The target is uL23, a protein of the large subunit of the bacterial ribosome. The site addressed here combines a short helix and its flanking loops near the start of the chain with a stretch at the C-terminal end, offering a mix of acidic side chains, hydrophobic ones and exposed backbone.

Target sequence: MSTIIKKPIITEKATAGNENGIFAFEVDRKANKLEIKRAVEKMYGVHIVDVRTLTYGGGKSSTKFTNRGVVEQKSRVWKKAIVTVAEGETIDLFNNF

The binder is an 89-residue miniprotein that meets this site with its first and third helices.

Starting binder sequence: SHLEFDELRIAMAQVRRAGRWLLRKVAGSPELVRRARRITDDFFRAMGRIDAAMRRSDGTPEDERRFLRLFRDPFRAWTRQAKAIAREA

Modelled complex:
Amino acid sequence: MSTIIKKPIITEKATAGNENGIFAFEVDRKANKLEIKRAVEKMYGVHIVDVRTLTYGGGKSSTKFTNRGVVEQKSRVWKKAIVTVAEGETIDLFNNF
Amino acid sequence: SHLEFDELRIAMAQVRRAGRWLLRKVAGSPELVRRARRITDDFFRAMGRIDAAMRRSDGTPEDERRFLRLFRDPFRAWTRQAKAIAREA
Repeated sequence: MSTIIKKPIITEKATAGNENGIFAFEVDRKANKLEIKRAVEKMYGVHIVDVRTLTYGGGKSSTKFTNRGVVEQKSRVWKKAIVTVAEGETIDLFNNF
Repeated sequence: SHLEFDELRIAMAQVRRAGRWLLRKVAGSPELVRRARRITDDFFRAMGRIDAAMRRSDGTPEDERRFLRLFRDPFRAWTRQAKAIAREA
């Protein structure tokens, strides 16, 4: 199984939902909600009651001039998962320290 | 102003949420209620001690990483103890 959960998204904006058990992750673009639920549950040993996804990037192209000529440049496409953990559960986000 | 970490805010929010659930789960046992309150008090007391030490530091990137590692231990201890209490209910 490929790595579905890439990293937690820990920003001031993303923390607004944490008192309600809501957490955000960058995930594999091709992962569906069920795969994400299972991956988070396995990785953190928790039960997930809801998953929402959003895809970012890939919008307007920009043109970049380089020494080798003109290239088309698009913002990186990435997927964000917003998960809700069951009551009584905690996610240990300190593994990245 | 002192250093603030999103990870610390997240950890405290989680302990508050899961702690309220734990108290509801064990409400029928005065002993388990006392233990649930004690581990939560210990967690926030540890957070306060580490936060006070952090405010006295220089706030370098190395200090910030060090303090985040120090916050990790009380959070993990709380989680283990809360699970143990919940299993007894």

Each step makes one or two swaps in the best design so far, the incumbent, and compares the result with it. All structures and effects on binding described here come from computation, not from experiment.

## Step 1: Glu7Gly and Arg17Tyr

On the binder's first helix, Glu7 rests against target Ile10, Phe94 and Phe97, while Arg17 hydrogen-bonds to the backbone of target Val85 and Ala86. Swapping both is predicted to weaken binding.

Gly7 only grazes the target, and Tyr17 keeps the bond to Val85 but loses the one to Ala86. Thinner packing and glycine's poor helix propensity may both contribute. The starting design remains the incumbent.

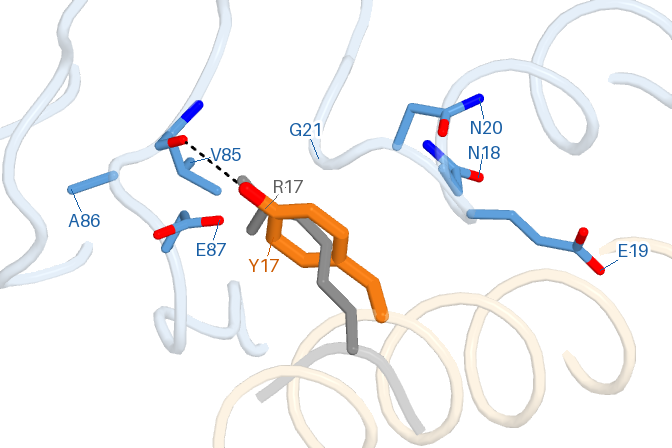
Arg17Tyr near target Asn20, Val85, Ala86 and Glu87, with the old side chain in gray, the new one in orange and target residues in blue. Only one of the repeated predictions is pictured each time, with dashes for its possible hydrogen bonds; some don't hold up in repeat predictions, and the text doesn't count them.

## Step 2: Ala18Val

Binder Ala18, on the first helix, touches Gly88 in a target loop. With valine there, predicted binding is about the same.

Val18 also reaches target Thr90, while binder Arg17 trades its backbone bonds at target Val85 and Ala86 for others at Asn18 and Glu89. Gains and losses may cancel, and the swap is not kept.

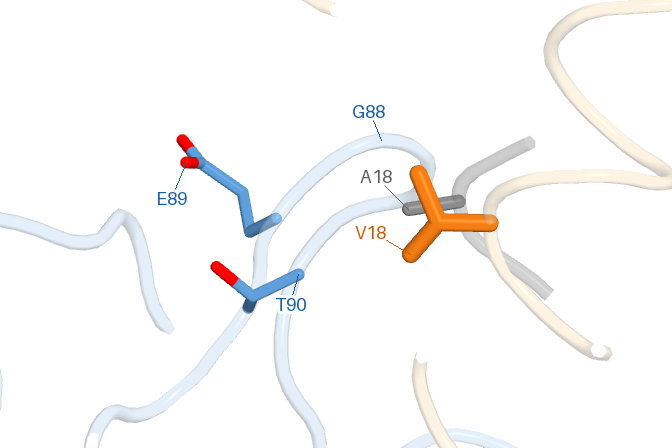
Ala18Val beside target Gly88, Glu89 and Thr90.

## Step 3: Gln14Ile and Ala18Lys

Binder Gln14 lies against target Phe23, Thr90 and Ile91 and hydrogen-bonds to the Ile91 backbone. A helical turn away, Ala18 meets target Gly88. This variant is expected to be a far weaker binder.

No reliable bound arrangement emerges. Isoleucine cannot make glutamine's hydrogen bond, and lysine may crowd the loop, so either could be responsible.

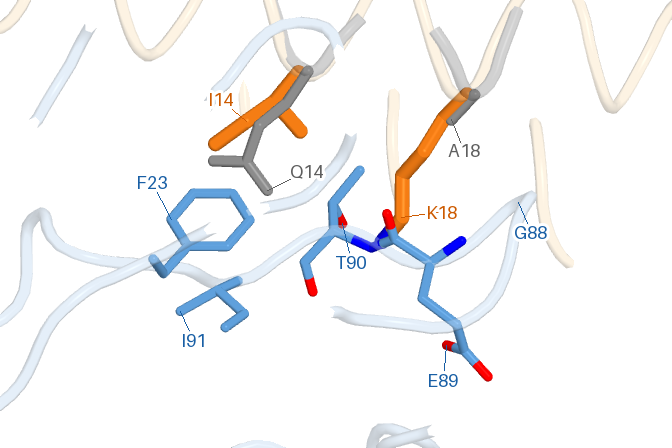
Gln14Ile and Ala18Lys, overlaid on the incumbent's pose, near target Phe23, Gly88 and Ile91.

## Step 4: Ala18Ser

Here binder Ala18, next to target Gly88, gains a hydroxyl group. The result is predicted to bind more weakly.

Ser18 adds a hydrogen bond to the backbone of target Glu89, but binder Arg17 loses its bond to target Ala86, and binder Arg69 leaves target Phe97. The new bond may not repay the cost of stripping water from the hydroxyl.

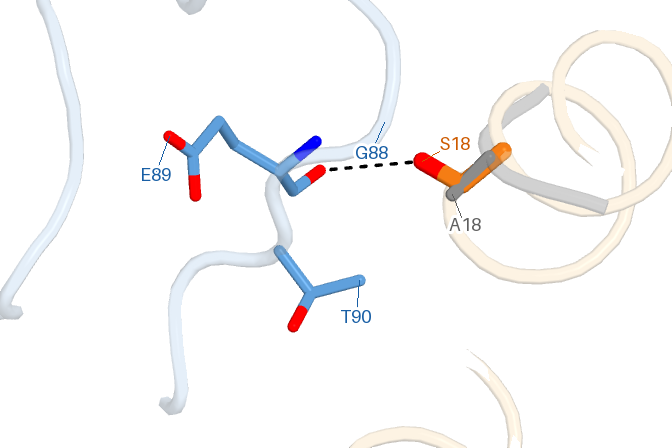
Ala18Ser with target Gly88, Glu89 and Thr90.

## Step 5: Ala13Glu and Arg72Met

Ala13 on the binder's first helix contacts target Asn18 and Glu19, and Arg72 on its third leans on target Phe94. Together the swaps are predicted to weaken binding sharply.

The variant cannot be placed on the target with confidence. Repulsion between the new glutamate and target Glu19 is plausible, as is a penalty for removing a positive charge near an acidic surface.

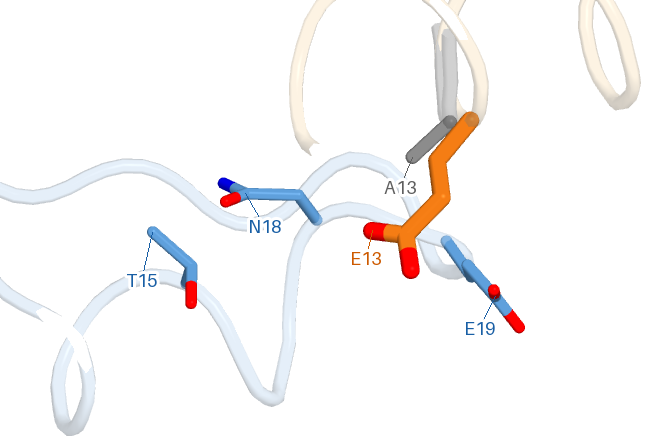
Ala13Glu, overlaid on the incumbent's pose, near target Thr15, Asn18 and Glu19.

## Step 6: Arg69Gln

Arg69, on the binder's third helix, touches target Phe97. Glutamine leaves predicted binding essentially unchanged.

Gln69 makes no lasting contact with the target, while binder Leu68 picks up target Phe94. The arginine's contact appears dispensable, but the incumbent stays.

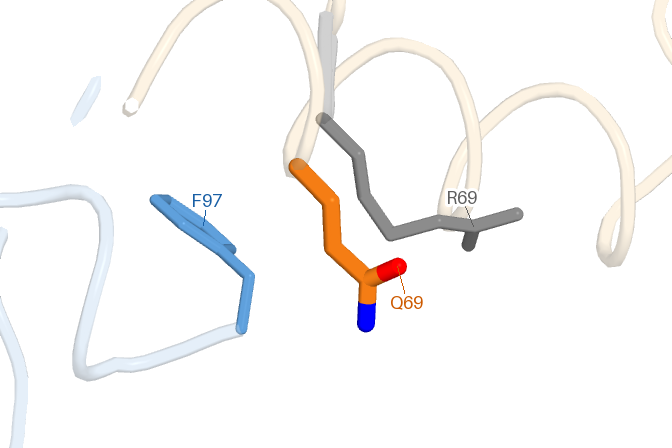
Arg69Gln beside target Phe97.

## Step 7: Ile10Trp

The binder's own Ile10, on the first helix, sits against target Asn18 and Leu93. The tryptophan version is expected to be a weaker binder.

Trp10 keeps both partners, adds target Thr15, Phe23 and Ile91, and hydrogen-bonds to Asn18. These richer contacts do not explain the result, though the large ring might fit only with strain.

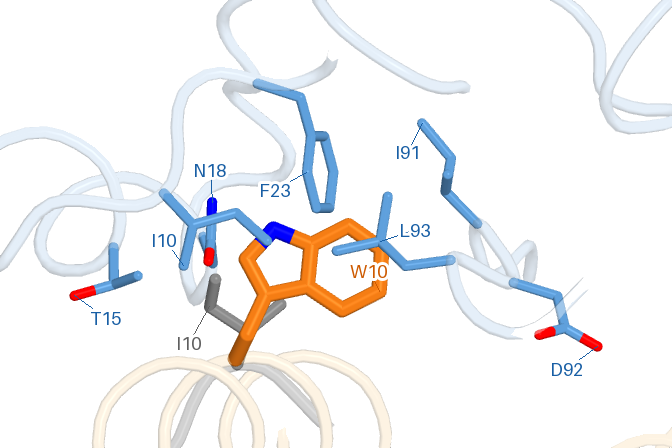
Ile10Trp among target Thr15, Asn18, Phe23, Ile91 and Leu93.

## Step 8: Ala18Val and Phe71Leu

Valine again replaces binder Ala18 beside target Gly88, now along with a swap at Phe71, a third-helix residue that contacts target Phe94. The pair is predicted to strengthen binding, and both swaps enter the incumbent.

Val18 spans target Gly88, Glu89 and Thr90, and Leu71 still meets Phe94. Since valine alone made little difference, the gain probably comes from a better fit of leucine or from the two acting together.

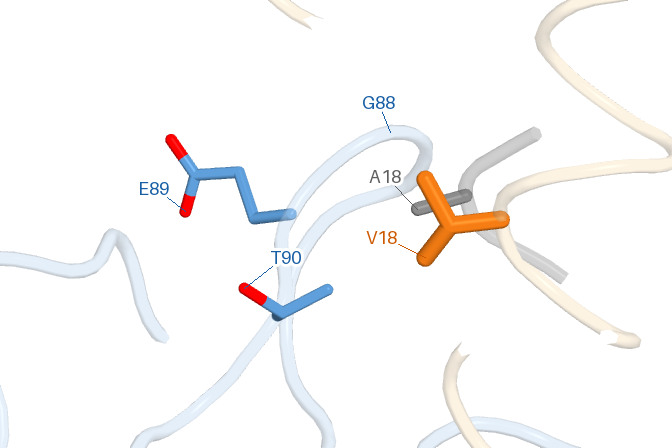
Ala18Val against target Gly88, Glu89 and Thr90.

## Step 9: Phe75Leu

Phe75, on the binder's third helix, lies across target Thr90, Ile91, Asp92 and Phe94. With leucine in its place, the design is predicted to bind far more weakly.

The modelled complex is too uncertain to read contacts from. Leucine is also hydrophobic, which suggests that the ring's breadth and flatness matter here.

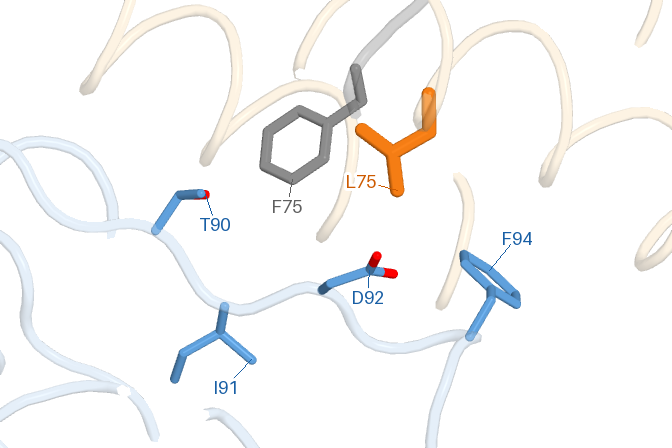
Phe75Leu with target Thr90, Ile91, Asp92 and Phe94.

## Step 10: Ala11Ser

Binder Ala11, on the first helix, touches target Phe94 in the starting design. Serine adds just one oxygen, and it is predicted to weaken binding greatly.

No dependable binding mode appears. The alanine probably occupies a snug, nonpolar space where a hydroxyl would lack a partner.

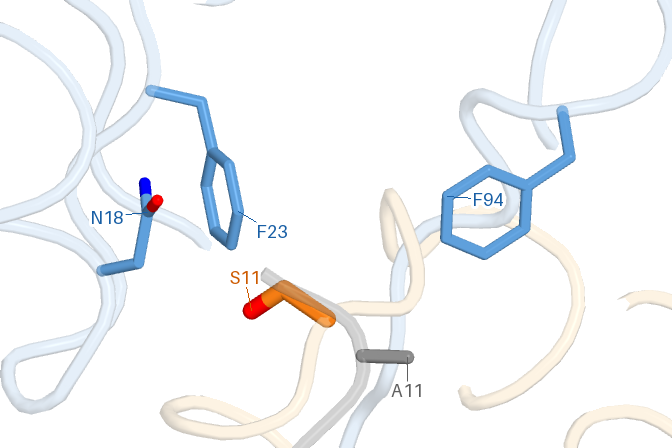
Ala11Ser, overlaid on the incumbent's pose, with target Asn18, Phe23 and Phe94.

## Step 11: Phe75Lys

Lysine replaces the binder ring that covers target Thr90, Ile91, Asp92 and Phe94. This design is expected to be a much weaker binder.

Its position on the target is unresolved. Lysine could in principle pair with Asp92, but a flexible, charged chain is probably a poor substitute for a broad nonpolar face.

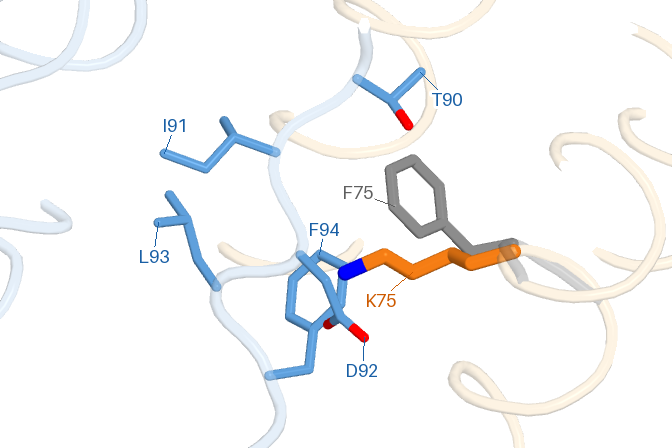
Phe75Lys, overlaid on the incumbent's pose, near target Thr90 through Phe94.

## Step 12: Arg17His and Arg76Leu

In the incumbent, Arg17 runs along target Glu19, Asn20 and Gly21 and bonds to the Glu89 backbone. Binder Arg76 forms a salt bridge with target Asp92 and a hydrogen bond with Asn95. Replacing both arginines is predicted to weaken binding severely.

His17 reaches only Glu19 and Asn20, bonding to the Glu19 backbone, and Leu76 merely touches Asp92. Binder Arg72 takes over the links to Asp92 and Asn95, but binder Arg24 loses its salt bridge to target Glu87. Giving up two long cations on this acidic site is a likely cause.

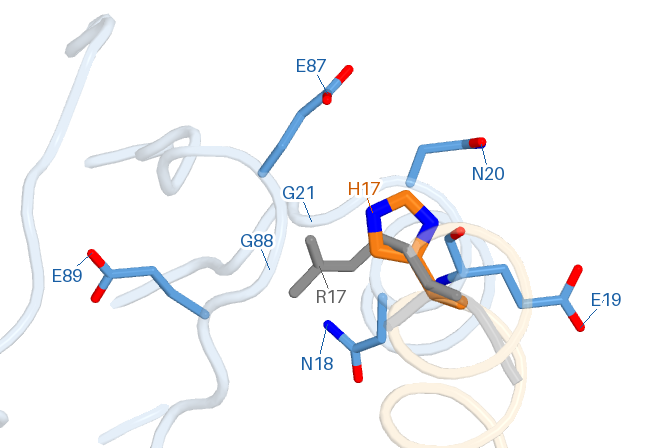
Arg17His near target Glu19, Asn20, Gly21 and Glu89.

## Step 13: Arg17Met and Leu71Ile

Binder Arg17 links the target's Glu19 loop to its Glu89 backbone, and binder Leu71 contacts target Phe94. The doubly swapped design is predicted to bind much more weakly.

There is no trustworthy complex to inspect. Methionine lacks arginine's charge and hydrogen-bond donors, while isoleucine branches closer to the backbone than leucine and may fit badly. Their effects cannot be separated.

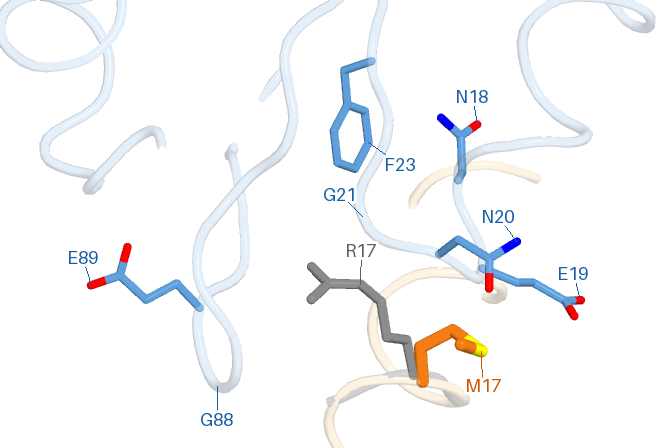
Arg17Met, overlaid on the incumbent's pose, near target Glu19, Asn20, Gly21 and Glu89.

## Step 14: Phe75Val

Valine takes the place of binder Phe75 over target Thr90, Ile91, Asp92 and Phe94. A far weaker binder is the expected result.

As with leucine and lysine, the binder finds no convincing placement. Valine is probably too short to cover the surface that the ring spans.

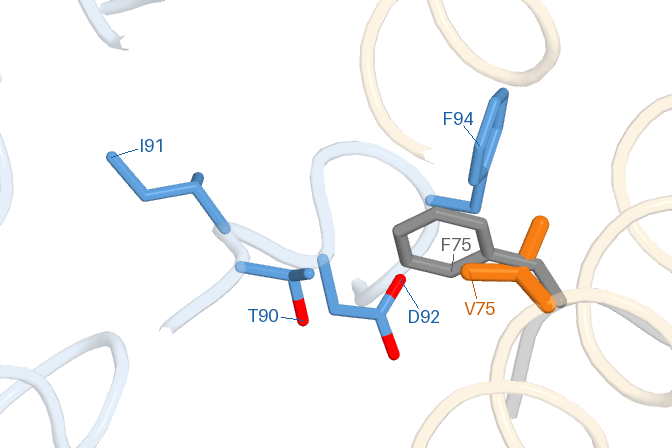
Phe75Val with target Thr90, Ile91, Asp92 and Phe94.

## Step 15: Asp6Ile

Asp6, early in the binder's first helix, touches target Ile10. The isoleucine variant is predicted to bind more tightly and becomes the incumbent.

Ile6 contacts target Ile10 and Thr11, and binder Arg9 gains a salt bridge with target Glu12. A nonpolar side chain likely suits the target's isoleucine better, and removing the acid may free Arg9 to pair across the interface.

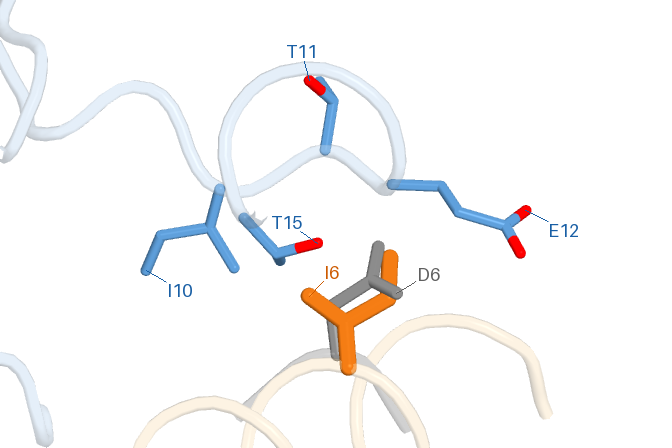
Asp6Ile beside target Ile10, Thr11, Glu12 and Thr15.

## Step 16: Ala11Met and Gln14Leu

Binder Ala11 starts out against target Phe94, and binder Gln14 bonds to the backbone of target Ile91 while touching Phe23 and Thr90. These swaps are predicted to weaken binding by a wide margin.

The bound geometry is uncertain. Methionine may overfill a small space, and leucine, like isoleucine in step 3, cannot supply the hydrogen bond.

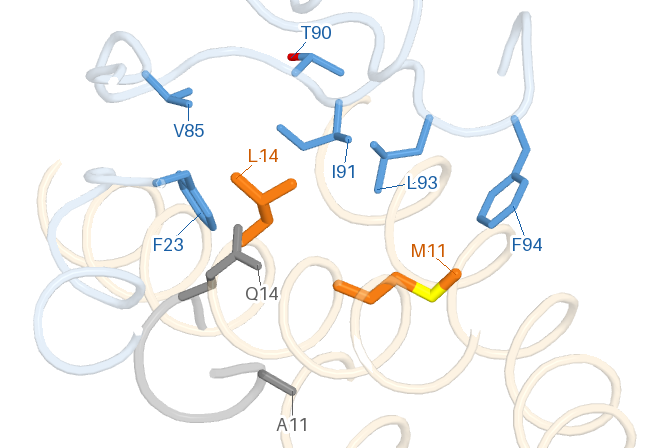
Gln14Leu and Ala11Met near target Phe23, Thr90, Ile91 and Phe94.

## Step 17: Leu71Met and Phe75Tyr

Both binder residues contact target Phe94, and Phe75 also covers target Thr90, Ile91 and Asp92. The new design is predicted to bind far more weakly.

Met71 stays on Phe94. Tyr75 keeps Asp92 and Phe94 but exchanges its packing against Thr90 and Ile91 for a hydrogen bond to the Ile91 backbone. The hydroxyl may displace the ring, consistent with this position's sensitivity, although methionine could share the blame.

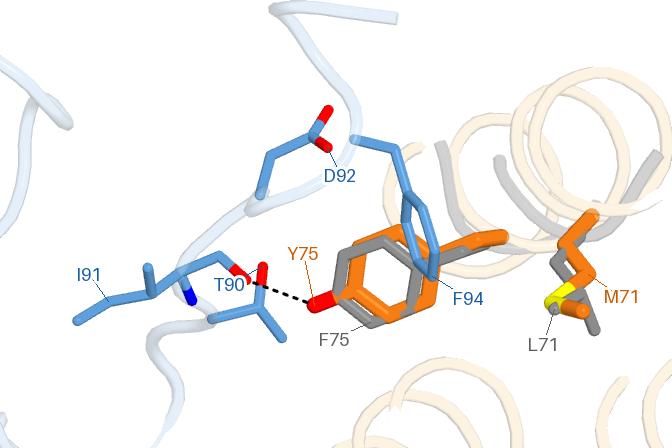
Phe75Tyr and Leu71Met with target Thr90, Ile91, Asp92 and Phe94.

## Step 18: Ala13His and Trp21Tyr

Along the binder's first helix, Ala13 meets target Asn18 and Glu19, and Trp21 rests on target Glu87 and Gly88. The variant is expected to be a weaker binder.

Both new residues keep the same partners, so the contacts offer no explanation. Histidine may be cramped, or tyrosine may cover the loop less fully.

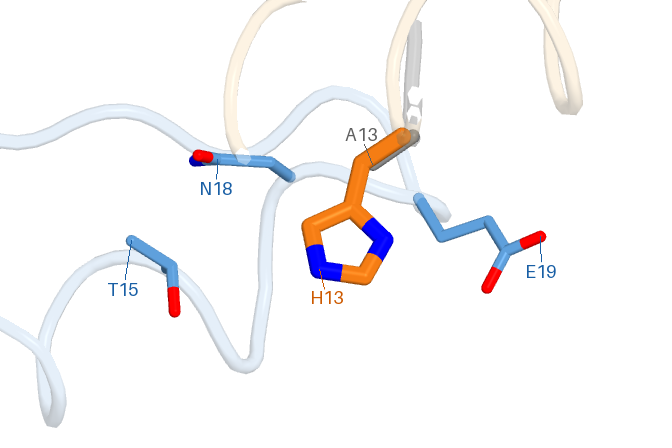
Ala13His near target Thr15, Asn18 and Glu19.

## Step 19: Glu4Ala and Glu7Met

Near the binder's N-terminus, Glu4 has no stable contact with the target, while Glu7 lies against target Ile10 and Phe94. Swapping the two is predicted to strengthen binding, and both changes are kept.

Ala4 still makes no lasting contact, but Met7 nestles among target Ile10, Leu93, Phe94 and Phe97. Binder Leu3 also reaches Phe97, and binder Ile10 regains Leu93. Methionine's match to this hydrophobic patch is the likelier cause, though Ala4 may help by reducing negative charge or steadying the helix.

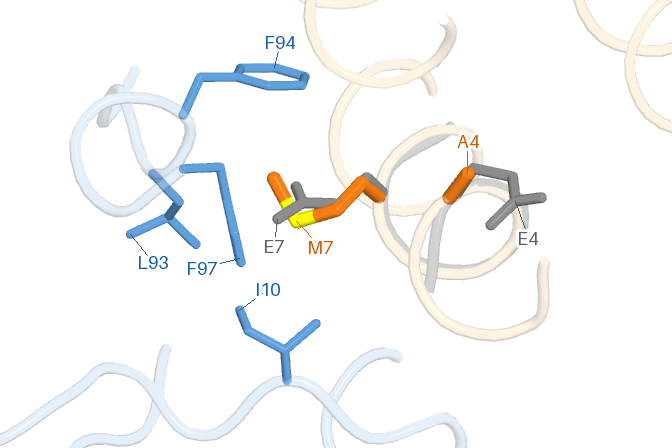
Glu7Met and Glu4Ala with target Ile10, Leu93, Phe94 and Phe97.

## What the target wants from a binder

The best design of the series carries Glu4Ala, Asp6Ile, Glu7Met, Ala18Val and Phe71Leu. It is predicted to bind far more tightly than the start, and its interface is modelled with confidence.

Final binder sequence: SHLAFIMLRIAMAQVRRVGRWLLRKVAGSPELVRRARRITDDFFRAMGRIDAAMRRSDGTPEDERRFLRLLRDPFRAWTRQAKAIAREA

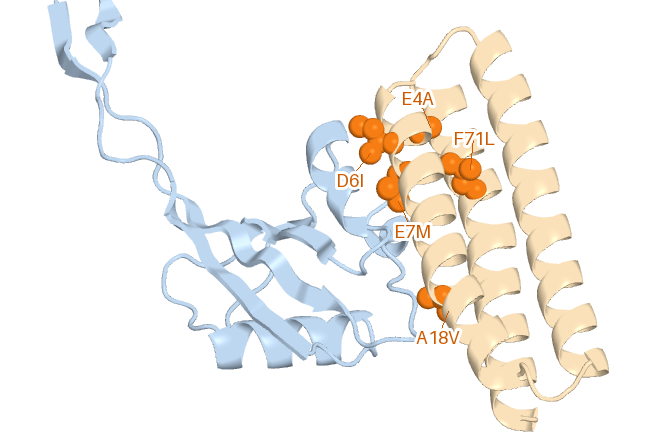
The whole final complex, with the target in pale blue, the binder in pale orange and side chains that differ from the start as orange spheres.

The predictions favor nonpolar side chains facing the patch formed by target Ile10, Leu93, Phe94 and Phe97. On the binder, that means isoleucine at 6 and 10, methionine at 7 and leucine at 71, the last two supported only by paired swaps. Shape counts too: position 75 does best with phenylalanine, position 11 with alanine, and position 18 with a small nonpolar residue, alanine or valine.

Around this core, the predictions favor polar groups that meet the target's backbone and acids. Binder Gln14 bonds to the backbone of target Ile91, binder Arg17 bridges two target loops, and binder Arg76 pairs with target Asp92. Every variant that replaces one of these is predicted to bind more weakly, though each also carries a second swap. Binder arginines 9, 20 and 24 add salt bridges to target Glu12, Glu19 and Glu87.

The computed results argue against acids facing the hydrophobic patch, serine at binder position 11 or 18, tryptophan at 10 and, less certainly, larger residues at 11 or 13. An extra hydrogen bond is no guarantee of progress: binder Ser18, Trp10 and Tyr75 each make one, and each belongs to a design predicted to bind more weakly.